# Nanobody substitutions against a Clostridium BppU N-terminal domain-containing protein

A phenylalanine ended the target chain, and the starting nanobody met its ring with both framework and CDR3. The target was a BppU N-terminal domain-containing protein from Clostridium, possibly just one domain of it. Every statement about binding here came from a prediction, with structures and outcomes computed rather than measured.

Target sequence: MLEEYKYEIVNNNQNYNILKITITNNTVCDYVTINIYDLTDGESILVFQNQYYITPCSTKVIFFPLVINNYDDYRIIENFQVTYAAQSPCTQVSTMILYDAQLNDF

Starting nanobody: QVQLQESGGGLVQAGGSLRLSCTTSGFTYPIYIVSWFRQAPGEEREFVGRIATPDDSTRYADSVKGRFTISRDNAKNTFYLQMNSLKTEDTAVYYCAALGFREADLYWGQGTQVTVSS

This is the structural model for those sequences.
């Protein structure tokens, strides 16, 4: 069974923030697709997509810089949307913004 | 393929200094953050410090603040951990880890041993 959930998150400062995405399933293996959209100018622009395999009783953590960098220029992602699709309804996905590059959870 | 390689570890007397290097290659996008960690036998991995590349801002664990300094070589893809006033409790395998722009995965080096003798 595929389930898709949607988060809309505001990144409201100009520091080097990181989106932490945590994926768990305590009962079964699963394949989880994570999508991140930049909501600049009212348009949804896909900026990240990947699929992860998770095992029971384990945690997959993903760190996504809330910045787009093309060599000598970069742009802070201020508004963004996270969606995910999972095969199991028992799969849990949570998000957190790590402000000011606090990466103690590496 | 992405690779991080630590070097510069070794044996040093307490009170001495050592500089570790983290040489990076294979990233498709620029590196955003490099972090240093250490792990002593039988202990959990401990955060040491990190540098954010857009402005080279740094943060350090309290246990090393004032003694360790993270920097990078602007020429290419090498990050340094300068360790001063070393103590025996600094003995550990030291790891660098990097997060690149547009990459959601953290990449790790294989580690370099630092041993501080009294």
């Amino acid at each position: 069974m595929l389930e898709e959930y949607k988060y809309e998150i505001v990144n409201n400062n100009q520091n080097y923030n990181i989106l932490k995405i945590t994926i768990t399933n305590n009962t079964v293996c699963d394949y989880v697709t994570i999508n991140i959209y930049d909501l600049t100018d009212g348009e949804s622009i896909l900026v990240f997509q990947n699929q992860y395999y998770i095992t029971p009783c384990s945690t997959k953590v993903i760190f996504f810089p809330l910045v787009i960098n093309n060599y000598d220029d970069y742009r802070i992602i201020e508004n963004f949307q996270v969606t995910y699709a999972a095969q199991s309804p028992c799969t849990q996905v949570s998000t957190m913004i790590l402000y000011d590059a606090q990466l103690n959870d590496f | 393929q992405v690779q991080l390689q630590e070097s510069g570890g070794g044996l040093v007397q307490a009170g001495g200094s050592l500089r570790l290097s983290c040489t990076t290659s294979g990233f498709t996008y620029p590196i955003y953050i490099v972090s240093w960690f250490r792990q002593a036998p039988g202990e959990e991995r401990e955060f040491v410090g990190r540098i954010a590349t857009p402005d080279d801002s740094t943060r350090y664990a309290d246990s090393v603040k004032g003694r360790f300094t993270i920097s990078r070589d602007n020429a290419k893809n090498t990050f340094y951990l300068q360790m001063n006033s070393l103590k025996t409790e600094d003995t550990a395998v030291y790891y660098c880890a990097a997060l690149g722009f547009r990459e959601a995965d953290l990449y790790w080096g294989q580690g370099t041993q630092v041993t501080v003798s009294s």

Numbering ran sequentially along each chain, not by an antibody scheme. Each round was built on the template, meaning the best design so far, and compared with it.

## CDR3 and the target's strands

Round 1 combined F101L+L106E in CDR3, where F101 had rested on target V67 and N69, and L106 on the target's terminal F106. Predicted binding was about the same. L101 lay against target P65 and V67, and E106 against target F63. Binder W108 took up contact with F106 and binder R102 hydrogen-bonded to the target backbone, perhaps offsetting contacts lost by CDR2.

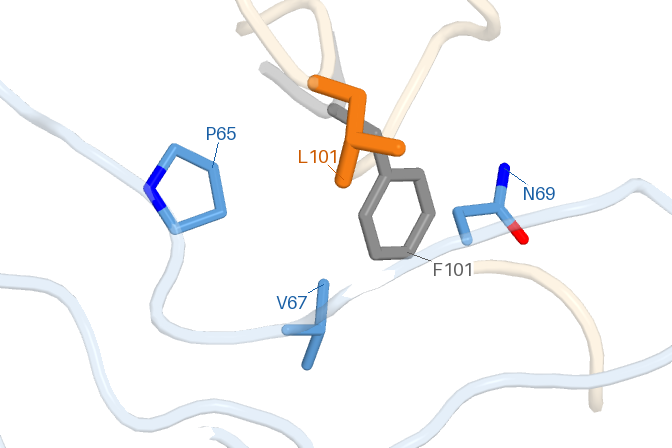
F101L is shown with the old side chain in gray, the new one in orange, and target P65, V67 and N69 in blue. Only one of the repeated predictions is pictured each time, with dashes for its possible hydrogen bonds; the text goes by what most predictions agree on, which may be fewer bonds.

In round 2, F101Y added a hydroxyl to the ring lying on target V67 and N69. The substitution was computed to be neutral. Tyrosine kept the same partners, so the hydroxyl apparently added little.

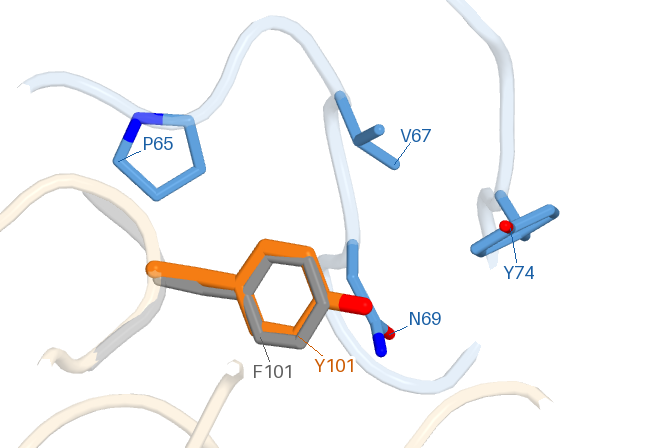
F101Y is shown with target P65, V67, N69 and Y74.

Round 3 tried G100D+L106G in CDR3, where G100 had grazed target P65 and L106 had covered target F106. Predicted binding was far weaker, and the nanobody could not be placed reliably. A charge near a nonpolar surface, the loss of leucine or a change in loop shape could each have been responsible.

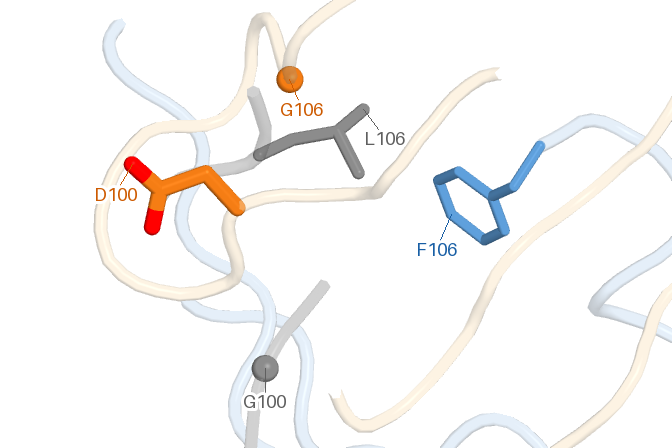
G100D+L106G is shown with target F106.

Round 4 made F101Y+E103T, changing the ring on target V67 and N69 along with a CDR3 glutamate that skimmed target F63 and P65. The prediction hardly moved. Y101 retained the ring's contacts, T103 had no lasting partner, and binder D55 left target Y16. The glutamate seemed to contribute little.

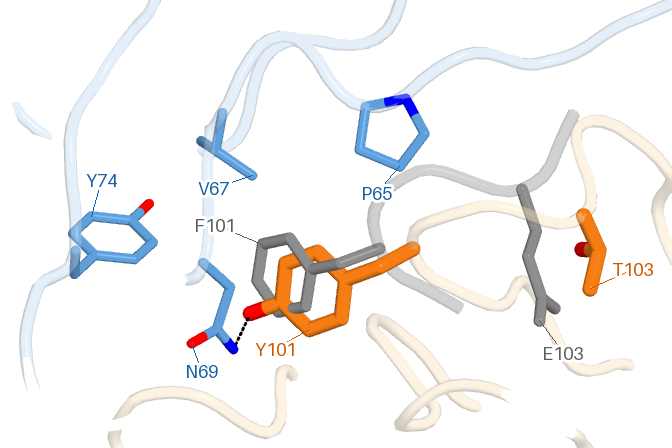
F101Y+E103T appears with target P65, V67, N69 and Y74.

L106V, in round 5, shortened the CDR3 side chain on target F106. Predicted binding held level, so the starting design remained the template. Valine touched target F63 and F106, while binder R45 gained a hydrogen bond to the target backbone and binder R50 lost one. A smaller hydrophobic residue appeared sufficient.

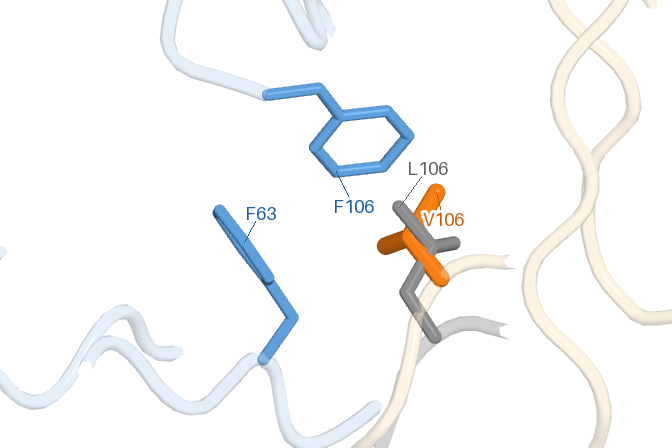
L106V is drawn with target F63 and F106.

## The nonpolar patch around target Y16, I18 and V67

Round 6 introduced A52L+F101V. In CDR2, A52 had only brushed target Y16, while F101 sat on target V67 and N69. Predicted binding was stronger, and the pair entered the template. V101 kept those partners and added target Y74, L52 lightly touched target Y16 and A101, and binder I33 reached target I18. Better nonpolar packing was a plausible cause, but neither substitution was tested alone.

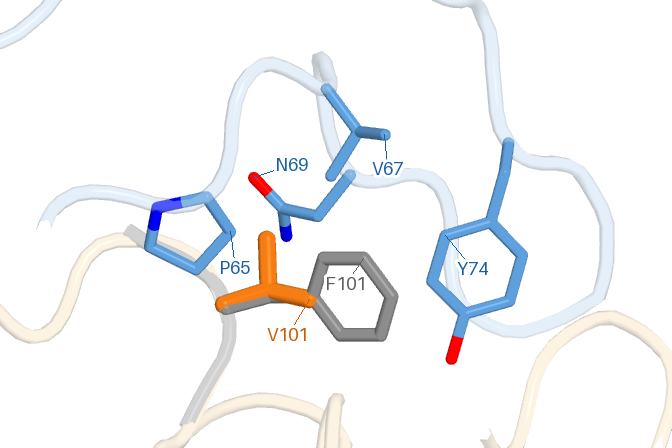
F101V is shown among target P65, V67, N69 and Y74.

In round 7, Y32F removed a hydroxyl from CDR1. The template's tyrosine had nestled among target Y16, I18, P65 and V67 and hydrogen-bonded to the backbone of target N17. The change was computed to be favorable and was carried forward. F32 kept the packing without the hydrogen bond, although binder I33 left I18 and binder D105 lost its salt bridge to target K60. In such nonpolar surroundings, stripping water from the hydroxyl may have cost more than its bond repaid.

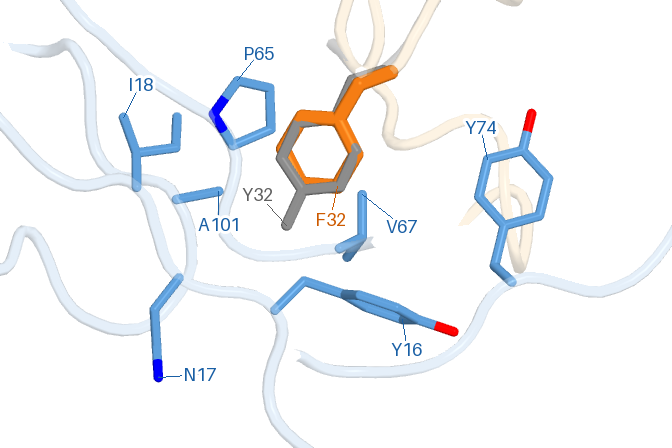
Y32F appears with nearby target residues, including Y16, N17, I18, P65 and V67.

Round 8 tested L99M, at a CDR3 leucine seated on target I18, F63 and P65. Predicted binding weakened. Methionine exchanged I18 for target F106, and the backbone hydrogen bond between binder A104 and target F63 disappeared. A flexible, unbranched chain probably fitted this space less well than leucine.

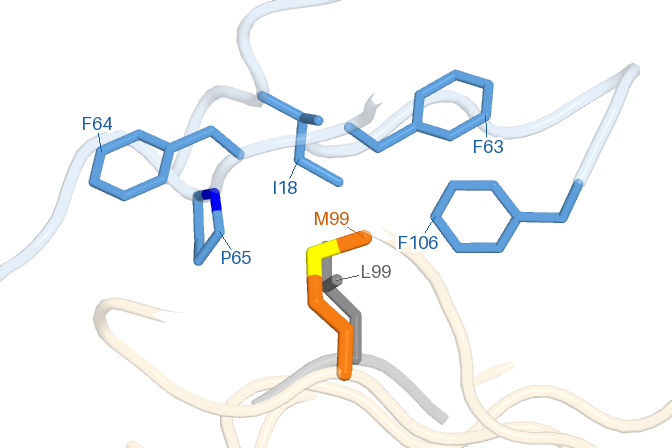
L99M is shown with target I18, F63, F64, P65 and F106.

## CDR1 and CDR2 at the rim

Round 9 replaced two prolines through P30F+P54V. P30 in CDR1 had contacted target N69, and P54 in CDR2 had lain against target Y16 and Y74. The pair was computed to be unfavorable. Both new residues kept the old partners, so the contacts did not explain the result. Proline restricts the backbone, and either loop may have relied on that.

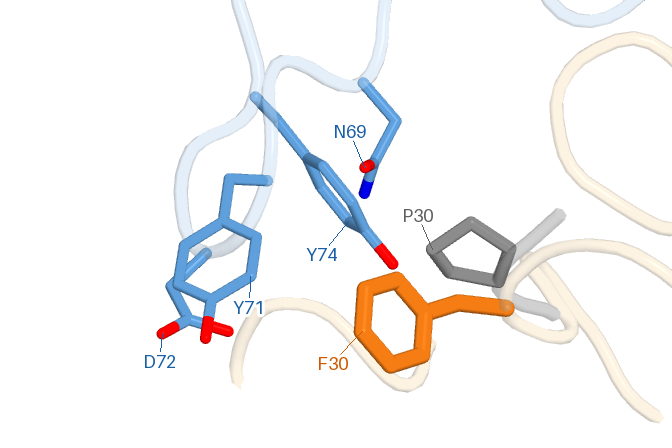
P30F is drawn with target N69, Y71, D72 and Y74.

R59Q followed in round 10, at a CDR2 arginine that leaned on target Q102. Modelled binding was weaker than the template's. Glutamine made only glancing contact with target D100 and N104, binder I33 shifted from target L103 to F106, and binder R50 moved onto L103. Arginine's reach may have mattered, as may its charge near target D100, its salt-bridge partner in the starting design.

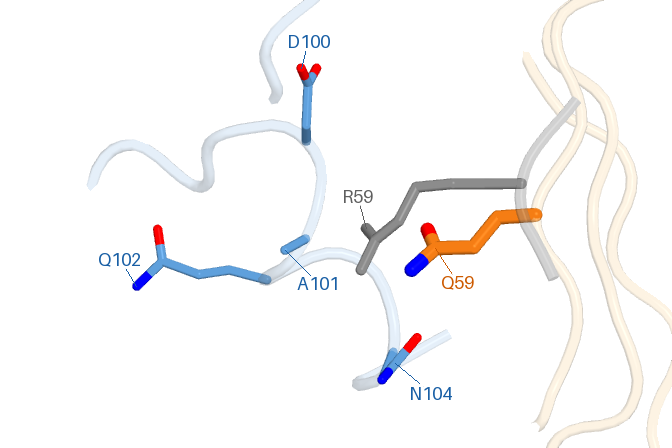
R59Q appears with target D100, A101, Q102 and N104.

Round 11 made P54W, at the CDR2 proline against target Y16 and Y74. Predicted binding fell. Tryptophan touched Y74 but not Y16, and binder V101 lost its own contact with Y74. The large ring seemed unable to reproduce proline's compact fit.

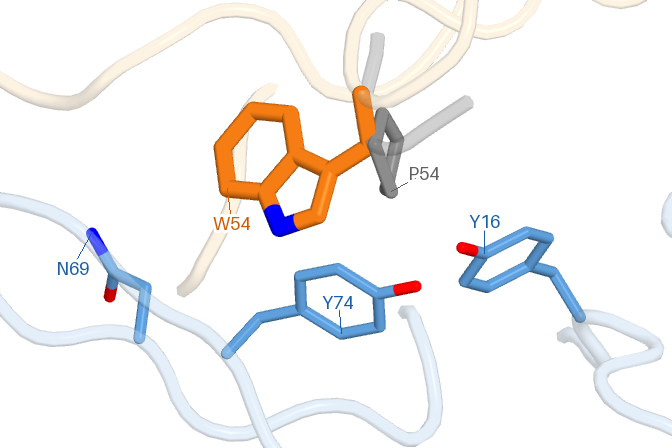
P54W is shown with target Y16, N69 and Y74.

In round 12, Y29F altered a CDR1 tyrosine that scarcely reached target N69. There was no appreciable change in predicted binding, and the template was kept. F29 made no persistent contact. The chemical change matched Y32F, but this ring probably lay too far outside the interface for it to matter.

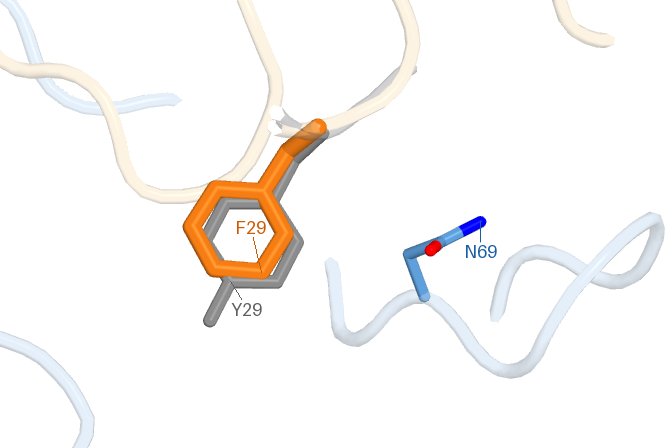
Y29F is drawn beside target N69.

## Between the target's C-terminal tail and its Y16 loop

Round 13 used L99W to enlarge the CDR3 residue on target I18, F63 and P65. This was computed to be strongly unfavorable, and no trustworthy bound arrangement emerged. Together with L99M, the result suggested a space closely matched to leucine, which tryptophan would overfill.

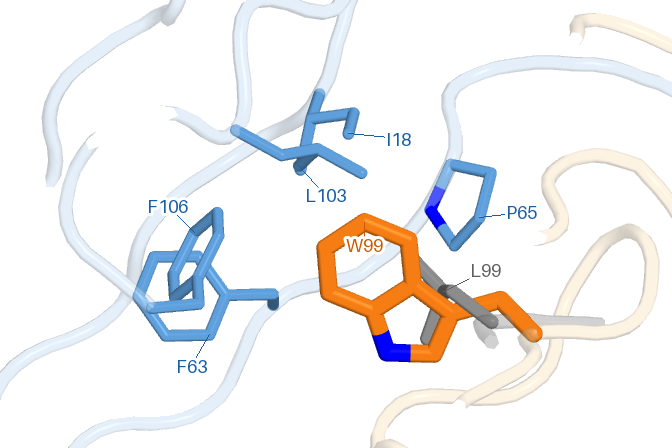
L99W is shown with target I18, F63, P65, L103 and F106.

Round 14 brought S35R, at a CDR1 serine in faint contact with target L103. Predicted binding was stronger, and this design became the template. Arginine lay along target F106 and hydrogen-bonded to its backbone. Binder I33 also reached F106, binder R45 formed a salt bridge with target D105, and binder R50 switched its hydrogen bond from target D100 to N104, while binder L52 left target Y16 and A101. A long, positive side chain likely suited the acidic end of the target chain. If the natural protein continues past F106, that environment could differ.

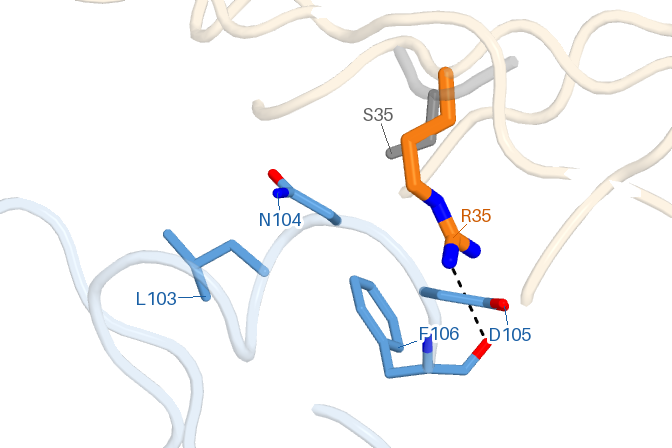
S35R appears with target L103, N104, D105 and F106.

D55S, in round 15, trimmed a CDR2 aspartate that rested on target Y16. Predicted binding was much weaker, and the complex had no dependable geometry. The aspartate's modest contact did not account for so large an effect, although it may have helped shape the CDR2 turn.

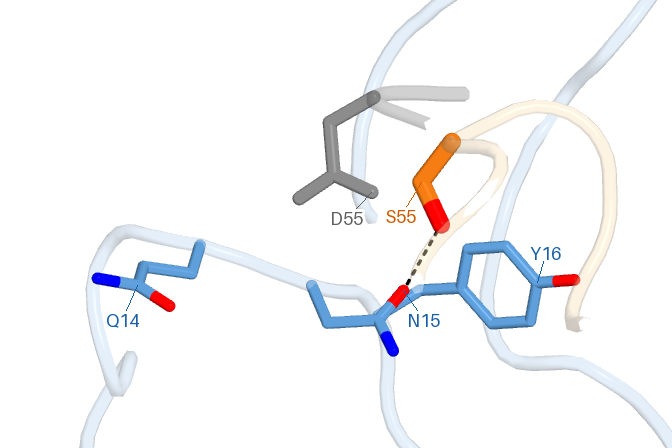
D55S is drawn with target Q14, N15 and Y16.

Round 16 applied L106V to the newer template, in which the leucine touched target F63 and F106. The computed effect was negligible, and leucine stayed. Valine only skimmed those rings, and binder V101 lost target Y74. As in rounds 1 and 5, close packing by this leucine seemed dispensable.

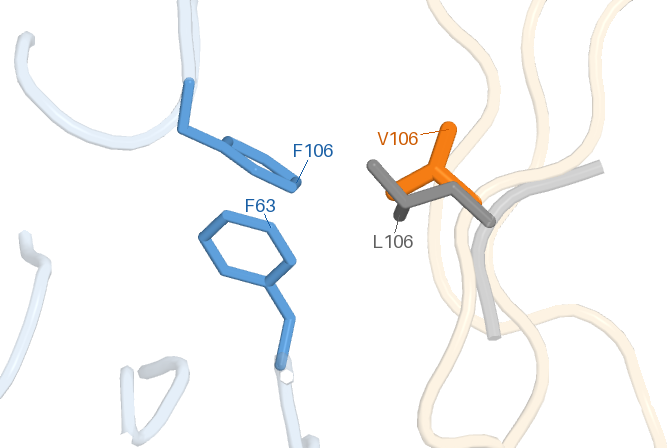
L106V is shown beside target F63 and F106.

In round 17, P54I put a branched side chain where the CDR2 proline met target Y16 and Y74. The substitution was computed to be unfavorable. Isoleucine still touched both tyrosines, but binder I31 and T53 lost their hydrogen bonds to Y74, and the salt bridge from binder R45 to target D105 disappeared. Every variant lacking P54 had fared worse, which pointed to a role for its backbone constraint.

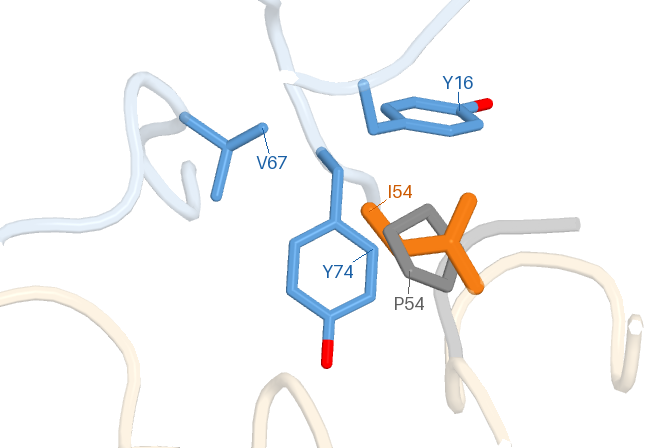
P54I appears with target Y16, V67 and Y74.

Round 18 made F32M, replacing the CDR1 ring set among target Y16, I18, P65 and V67. Predicted binding was far weaker. Methionine missed I18, binder I31 lost its hydrogen bond to target Y74, and the polar contacts at the tail rearranged, with binder R45 leaving target D105 and binder R50 turning from target N104 to D100. A flat, rigid ring probably filled this patch in a way a flexible chain could not.

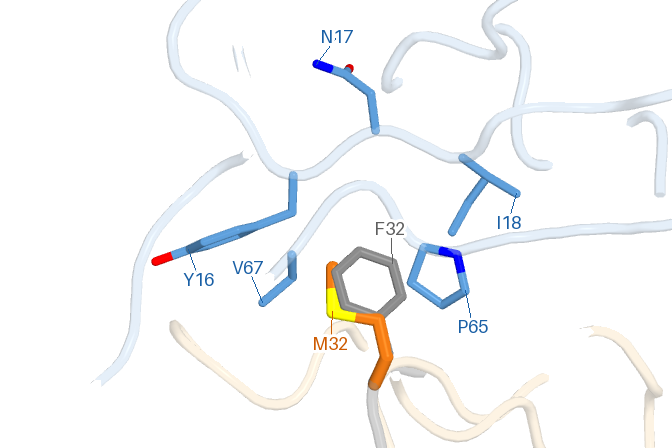
F32M is shown with target Y16, N17, I18, P65 and V67.

## The whole interface

The best design was the template from round 14, carrying Y32F+S35R+A52L+F101V. Its predicted binding was far stronger than that of the start, and its interface was modelled with moderate confidence.

Best design: QVQLQESGGGLVQAGGSLRLSCTTSGFTYPIFIVRWFRQAPGEEREFVGRILTPDDSTRYADSVKGRFTISRDNAKNTFYLQMNSLKTEDTAVYYCAALGVREADLYWGQGTQVTVSS

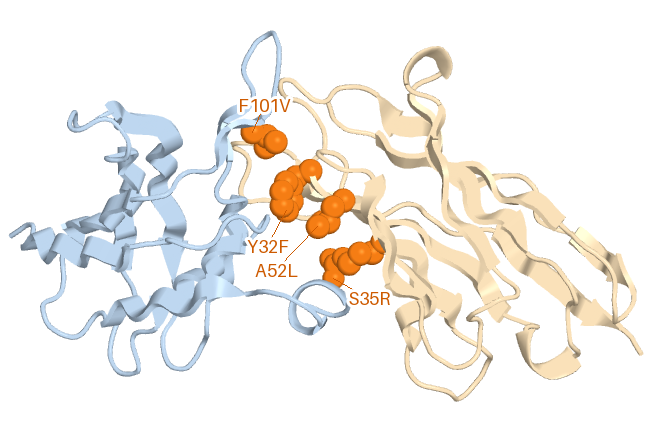
The whole complex is shown with the target in pale blue, the binder in pale orange, and the side chains that differ from the start as orange spheres.

The predictions favored a binder with closely fitted nonpolar side chains over target Y16, I18, F63, P65 and V67. At binder position 32, phenylalanine did better than tyrosine and far better than methionine, while position 99 did best with leucine. Beside target Y16 and Y74, the predictions favored keeping binder P54 and D55. Near the target's acidic tail they favored arginine at binder positions 35 and 59, with R35 reaching the terminal F106. Binder L52 and V101 were supported only as a pair.

There was more latitude at binder positions 29, 101, 103 and 106, where several substitutions left predicted binding about the same. The changes to avoid, on these predictions, were removing the ring at 32, placing a flexible or bulky residue at 99, replacing P54, shortening D55 to serine and swapping R59 for glutamine, along with the combinations G100D+L106G and P30F+P54V.